Student: The target is a DUF982 domain-containing protein from Phyllobacteriaceae, and the binder is a nanobody. Both chains are numbered sequentially.
Target sequence: MPLKPRQPATAPERIVAVAVRFKGLTVTLPAPARHGDVLHPLHDFTGCVLGGEDQGFLTSTGRFVDRKHAVDIARAAGQIETPRWPPDLYSEDLW
Starting nanobody: QVQLVESGGGLVQPGRSLRLSCAASGYVLSFFPVAWYRQAPGKQRELVASIPVDGRTDYADSVKGRFTISRDNGKNTVYLQMNSLKPEDTAVYYCNVIDTYYWGQGTQVTVSS

Backbone model:
């Protein structure tokens, strides 16, 4: 049975949760969680500090995007107009 | 545990200066944006200044040219230098690590003759 072409979504991709990349995993918590809610326990447990490209968001299509790419997605979806701390998106911009 | 401890507040005359400190434990401040907020009695908490991980610092219009936010990576501390203080700067000052719900207890600044 051949695979059908992917159908376009009825709504644009949007930002739905905070997420981080940690040792090959994407770790996420639903809104209204903030990145501190993930990063703080992770740092307490492992001693790791995750930097810029490993901090980001989960989108409505299930992918991880970093803070910079998340600005473009959130703007296109109408979730923000201008991020408070360009060039990055923070959860405070959303909830 | 994340702890944010503000210090450096006090009672001063108009025109004088204070330097506030926000020292953190449990977080590495140099990897996160940090902000100072203030709340005067009967008013809503307002953003005063923010220092990003990189890029430019931002200030509320009411404090531009008088206040300077800075950080010292070696001490895991963020500062707010407040010059030319006015009575309208009277408030409790709080630091906050951006993208968290963690706040300090605050430090009182009172500007009065």
């Amino acid at each position: 049975m051949p695979l059908k072409p992917r159908q376009p979504a009825t709504a644009p991709e949007r930002i739905v949760a905070v997420a981080v990349r940690f040792k090959g995993l994407t770790v996420t918590l639903p809104a209204p969680a903030r990145h501190g809610d993930v990063l703080h326990p992770l740092h307490d447990f492992t001693g790791c500090v995750l930097g810029g490209e490993d901090q980001g968001f989960l989108t409505s299509t299930g992918r991880f995007v970093d803070r910079k790419h998340a600005v473009d997605i959130a703007r296109a979806a109408g979730q923000i107009e201008t991020p408070r701390w360009p060039p990055d998106l923070y959860s405070e911009d959303l909830w | 545990q994340v702890q944010l401890v503000e210090s450096g507040g006090g009672l001063v005359q108009p025109g004088r200066s204070l330097r506030l400190s926000c020292a953190a434990s449990g977080y590495v401040l140099s990897f996160f944006p940090v902000a100072w907020y203030r709340q005067a009695p009967g008013k809503q908490r307002e953003l005063v200044a923010s220092i990003p991980v990189d890029g430019r610092t931002d200030y509320a219009d009411s404090v531009k040219g008088r206040f300077t936010i800075s950080r010292d990576n070696g001490k895991n501390t963020v500062y707010l230098q407040m010059n030319s203080l006015k009575p309208e700067d009277t408030a409790v000052y709080y630091c906050n690590v951006i993208d968290t719900y963690y706040w300090g207890q605050g430090t009182q600044v009172t500007v009065s003759s």
How was binding judged?

Tutor: Every structure and every binding effect here is a computer prediction; nothing was measured.

Student: The first round joins three substitutions, V28I/T100N/Y101S. Position 28 is in CDR1, and the other two are in CDR3. What happens?

Tutor: Together they are predicted to weaken binding, so the starting design remains the template. Y101 had used its side chain to hydrogen-bond the backbone of the target's P32 and to lie against the target's R34. S101 does neither, probably because serine is too small. The hydrogen bond from the binder's S50 to the target's W85 disappears as well. Residues 28 and 100 had little contact before or after, but the three changes weren't separated.

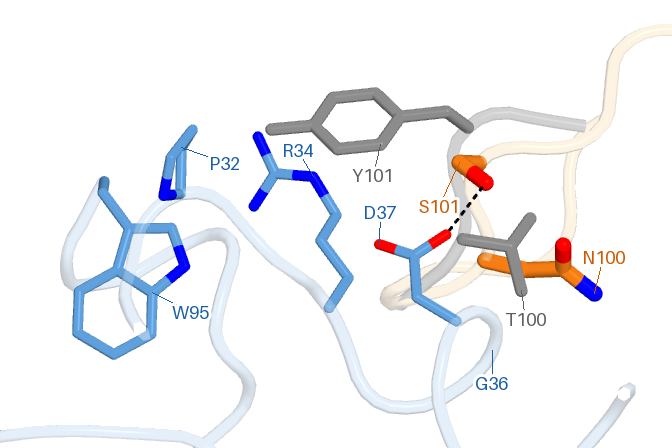
Y101S and T100N near the target's P32, R34 and G36, with the old side chains in gray, the new ones in orange and the target's residues in blue. Dashes in these pictures mark polar contacts in a single prediction; the description keeps to bonds found in a majority of the models.

Student: Next is a single substitution in CDR1, F32I. How does it do?

Tutor: This one, too, is predicted to weaken binding, and the template stays. F32 rested on the target's L39, and I32 has no lasting contact there. Isoleucine is still greasy, but it is smaller than phenylalanine and lacks the ring, which may leave L39 uncovered.

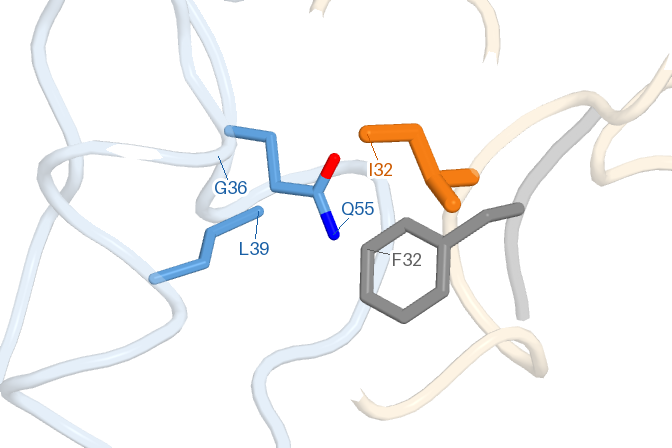
F32I beside the target's G36, L39 and Q55.

Student: And F32L, at the same position?

Tutor: F32L is predicted to strengthen binding, and it becomes the template. L32 keeps the contact with the target's L39. Next to it, the binder's F31 now reaches L39 too, and its backbone hydrogen-bonds the target's Q55. Leucine and isoleucine are equally greasy and equal in size, so the difference probably lies in shape: leucine branches one carbon further from the backbone.

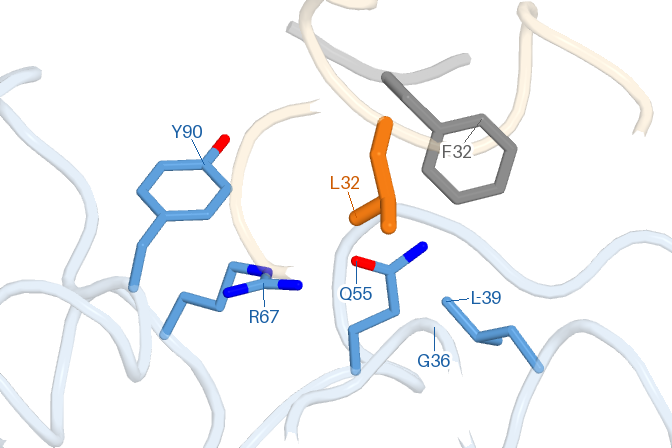
F32L beside the target's G36, L39 and Q55.

Student: With L32 in the template, the next round is P33M, also in CDR1. What is its effect?

Tutor: It is predicted to leave binding about unchanged, so the template is kept. P33 touched only the target's Y90, whereas M33 touches both Y90 and W85, as a longer greasy side chain plausibly can. Against that, the binder's V2 loses its contact with the target's H40, and D99 loses a hydrogen bond to the backbone of H35. Gains and losses may roughly cancel.

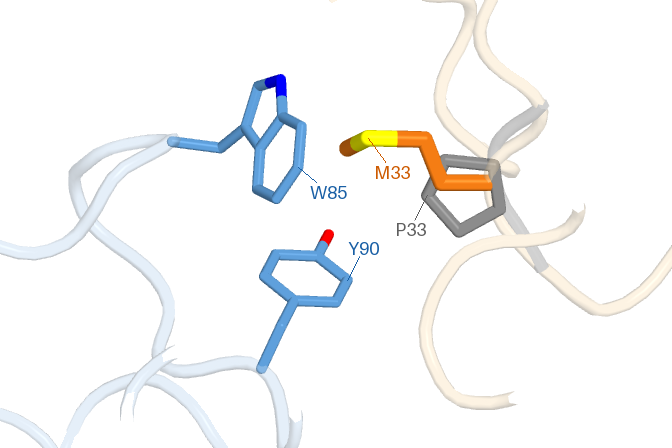
P33M beside the target's W85 and Y90.

Student: Then comes F31T/V34M/T100N, with two changes in CDR1 and one in CDR3.

Tutor: The trio is predicted to weaken binding severely, and the template stands. The model can no longer settle on a placement for the nanobody, so there are no new contacts to read. F31 had been touching the target's L39, H43 and V49. Threonine is small and partly polar, which suits that greasy role poorly. V34 had no lasting contact and T100 only a slight one, but no variant tests F31T alone.

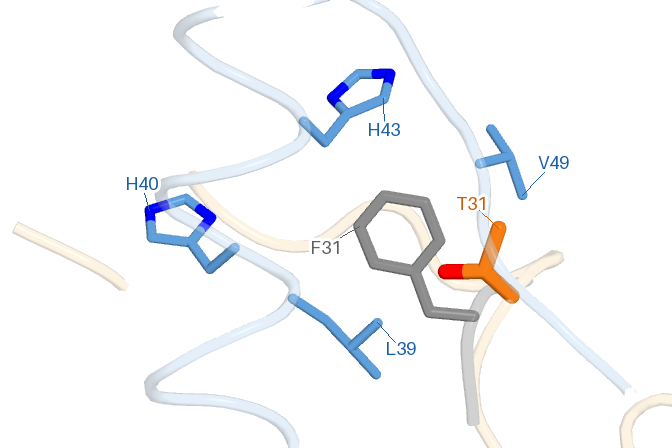
F31T laid onto the earlier design's pose, near the target's L39, H43 and V49.

Student: What about Y27T/L32M/D99T, which changes CDR1 twice and CDR3 once?

Tutor: Binding is again predicted to weaken severely, with no trustworthy placement, and the template is unchanged. Y27 touched the target's H40, and L32 touched L39. D99 did far more: it formed a salt bridge with the target's R67 and hydrogen bonds with H35 and S91. Threonine has no charge to offer R67, a likely part of the loss, though the round can't divide the blame.

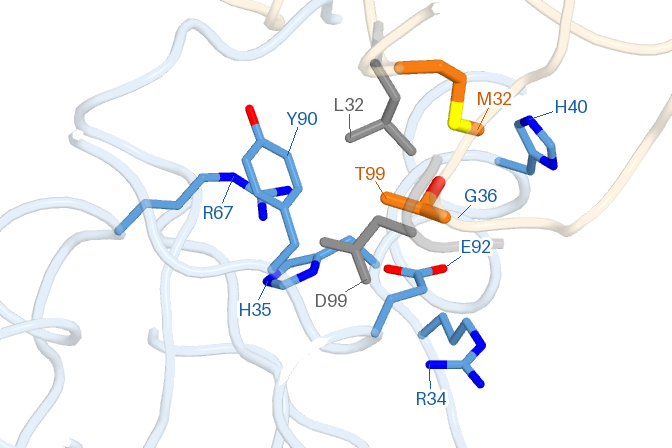
D99T and L32M near the target's H35, R67, Y90 and E92.

Student: Now Y27P/V28I/P33M, all in CDR1. M33 has appeared before.

Tutor: This combination is predicted to strengthen binding, and it becomes the template. M33 again spans the target's W85 and Y90, and the binder's L47 also reaches W85. P27 now touches the target's H43 instead of H40, while I28 has only a glancing contact with H40. Since P33M alone made no clear difference, the gain seems to need Y27P, V28I or both, but nothing here says which.

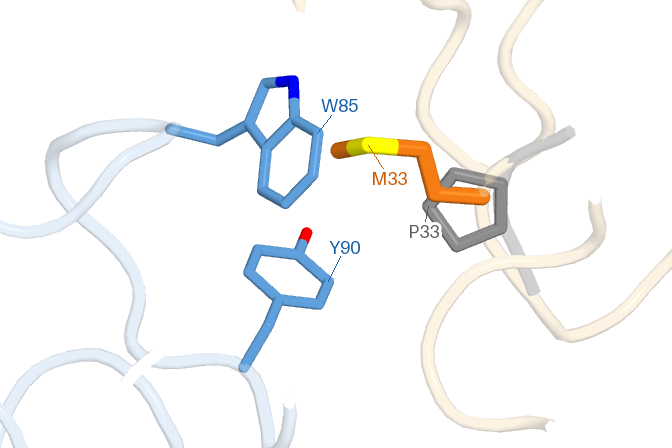
P33M, from the round Y27P/V28I/P33M, beside the target's W85 and Y90.

Student: The next round is D99V alone, in CDR3.

Tutor: D99V is predicted to weaken binding severely, and the template holds. With V99 the model finds no dependable placement. Here a single change isolates the position. Valine is about as bulky as aspartate but uncharged, so it can't form the salt bridge with the target's R67 or the side-chain hydrogen bonds to H35 and S91. That is the likeliest reason, even though D99 also sits close to the target's E92, which has the same charge.

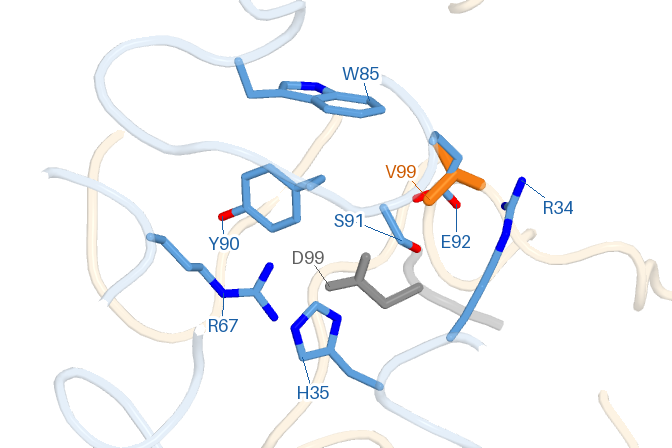
D99V laid onto the earlier design's pose, near the target's H35, R67, S91 and E92.

Student: And D99I/T100R/Y101I, three neighbours in CDR3?

Tutor: They are predicted to weaken binding severely, and the template stays put. No reliable placement emerges. I99, like V99, has no charge for the target's R67, which may be enough to explain the result. I101 also gives up the hydroxyl of Y101, whose side chain had hydrogen-bonded the backbone of P32 and R34. The effect of R100 can't be read from this round.

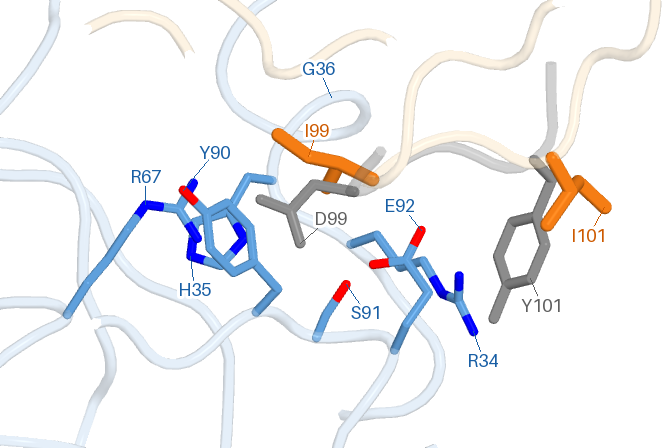
D99I and Y101I laid onto the earlier design's pose, near the target's R34, H35, R67 and E92.

Student: Next, L32F/D54S/I98V, one change in each CDR. The first puts back the starting residue.

Tutor: The set is predicted to strengthen binding, and it becomes the template. F32 now touches the target's G36, L39 and H40, where L32 touched only L39; the larger aromatic ring may account for that. V98 keeps W85 and Y90 but gives up E92. Position 54 has no lasting contact in either form. Leucine did better at 32 in the starting design, so the best residue there may depend on its neighbours, some of which have changed since. The round doesn't show which substitution helps.

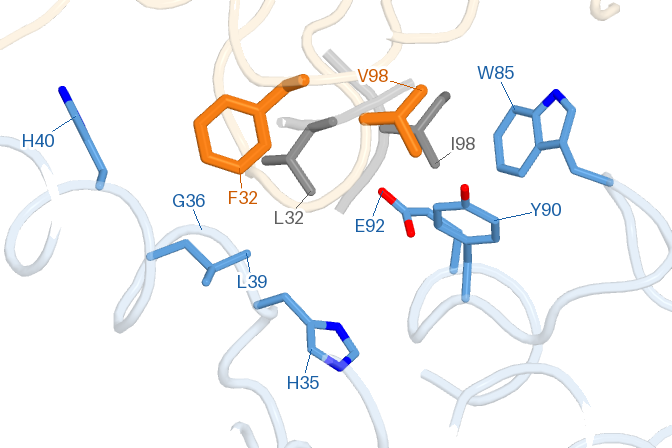
L32F and I98V near the target's G36, L39, H40, W85 and Y90.

Student: What does F32M/M33F/V98N do, with two changes in CDR1 and one in CDR3?

Tutor: It is predicted to weaken binding severely, with no believable placement, so the template is retained. All three positions had touched greasy or aromatic parts of the target: F32 on L39, M33 and V98 on W85 and Y90. N98 puts a polar side chain against those two rings, a plausible weakness, but the shares of M32 and F33 are unknown.

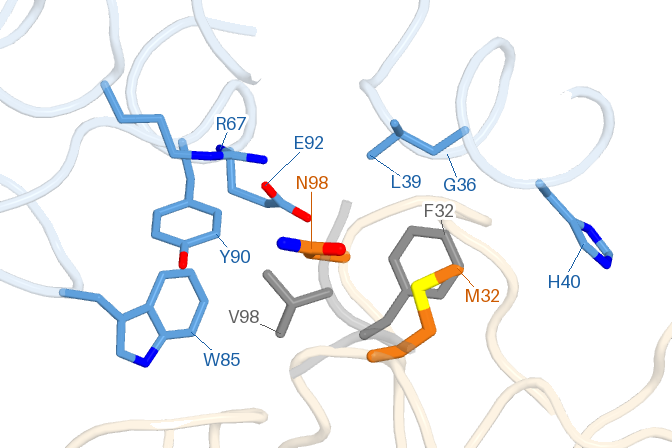
V98N and F32M laid onto the earlier design's pose, near the target's L39, W85 and Y90.

Student: Then S50D/Y101P/Y102F, the first in CDR2 and the others in CDR3.

Tutor: Binding is predicted to weaken severely, and the template is not replaced. The model again offers no dependable placement. S50 had touched and hydrogen-bonded the target's W85. Y101 had bonded to the backbone of P32 and to R34, and P101 has no hydroxyl to do so. That loss probably matters, but S50D and Y102F could contribute.

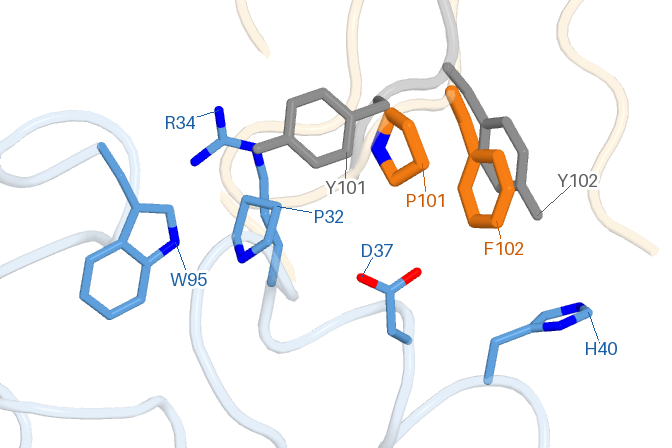
Y101P and Y102F near the target's P32, R34 and H40.

Student: The next round keeps a negative charge at 99: V98I/D99E/Y101W, all in CDR3.

Tutor: Even so, it is predicted to weaken binding severely, and the template stays. E99 still forms the salt bridge with the target's R67 and hydrogen-bonds H35 and S91. W101 still touches R34 but loses both of Y101's hydrogen bonds, and I98 touches the same two residues as V98. Those lost bonds may explain part of the drop, but the contacts don't account for its size.

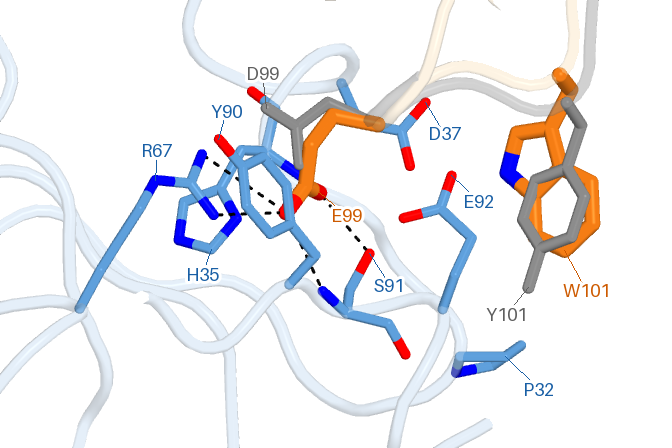
D99E and Y101W near the target's P32, H35, R67 and S91.

Student: Now F31L/S50K/T100V, with one change in each CDR.

Tutor: This is predicted to weaken binding severely, leaving the template as it was. The nanobody's modelled position shifts. L31 still touches the target's H43 and V49, so the loss isn't obvious there. K50 still touches W85, but its hydrogen bond goes to the backbone of P86 instead. Lysine is much longer than serine and charged, which might help push the nanobody out of place, though the round doesn't isolate it.

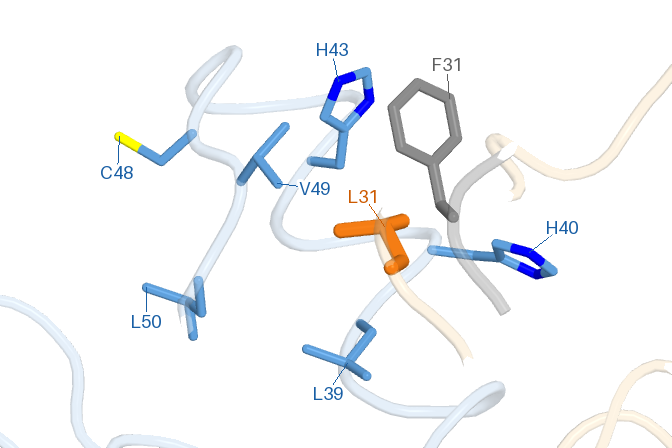
F31L near the target's L39, H43 and V49.

Student: What of V98M/D99S/Y101S in CDR3?

Tutor: These three are predicted to weaken binding severely, and the template survives. No trustworthy placement results. S99 is polar but uncharged, so the salt bridge to the target's R67 can't form, the likeliest single reason. S101 is also too short to replace Y101 fully, and M98 can't be judged separately.

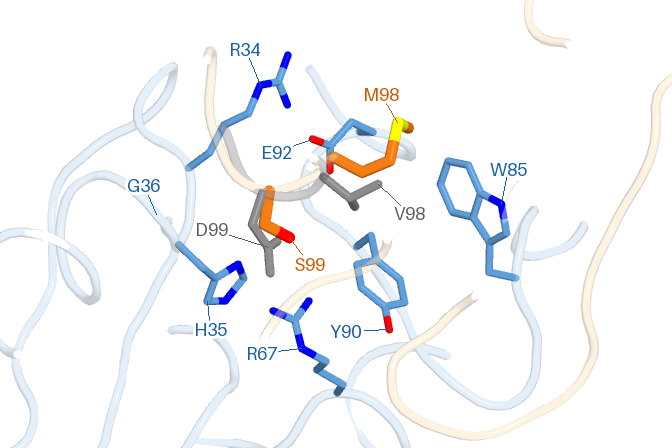
D99S and V98M near the target's H35, R67, W85 and Y90.

Student: And Y102H, a single substitution at the end of CDR3?

Tutor: Y102H is predicted to weaken binding, though less drastically than the round before, and the template is kept. Y102 had only a light contact with the target's H40, and H102 has no lasting one. Histidine's smaller ring may fall short, but so slight a contact explains the result only loosely.

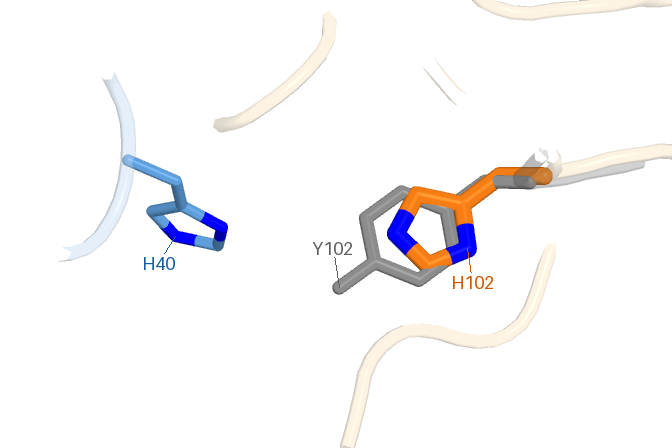
Y102H beside the target's H40.

Student: So which design is the best overall?

Tutor: It is the template set by L32F/D54S/I98V. Compared with the start, it carries Y27P/V28I/P33M/D54S/I98V, with F32 back in place, and is predicted to bind far more strongly.
Final design: QVQLVESGGGLVQPGRSLRLSCAASGPILSFFMVAWYRQAPGKQRELVASIPVSGRTDYADSVKGRFTISRDNGKNTVYLQMNSLKPEDTAVYYCNVVDTYYWGQGTQVTVSS

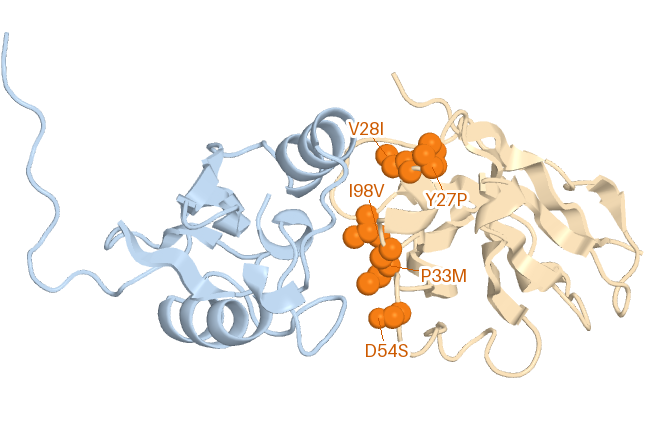
The whole final complex, with the target in pale blue, the nanobody in pale orange and the side chains that differ from the start as orange spheres.

Student: What does this target want from a binder?

Tutor: Above all, the predictions favor aspartate at 99, facing the target's R67 and H35. D99V alone is predicted to be severely damaging, and every round with T, I, S or E there also does badly. Charge seems necessary, but the glutamate round, which changed other positions too, leaves open whether it is sufficient.

Next to it, tyrosine at 101 is favored, for its hydrogen bonds to R34 and the backbone of P32. S, I, P and W all appear in losing rounds, though never alone. Tyrosine at 102 is favored over histidine, and that comparison is clean.

The target's W85 and Y90 form an aromatic patch that suits greasy side chains: methionine at 33 and valine or isoleucine at 98. Asparagine at 98 is best avoided, with the caution that it was tested only in company. Serine at 50 fits beside W85, while D and K there both come in losing rounds.

Around L39, H40, H43 and V49, the predictions favor phenylalanine at 31, and phenylalanine or leucine at 32 depending on the neighbours. Isoleucine at 32 is predicted to be worse on its own, and methionine there appears only in losing rounds. Proline at 27 and isoleucine at 28 arrived with a gain, but their separate worth is untested.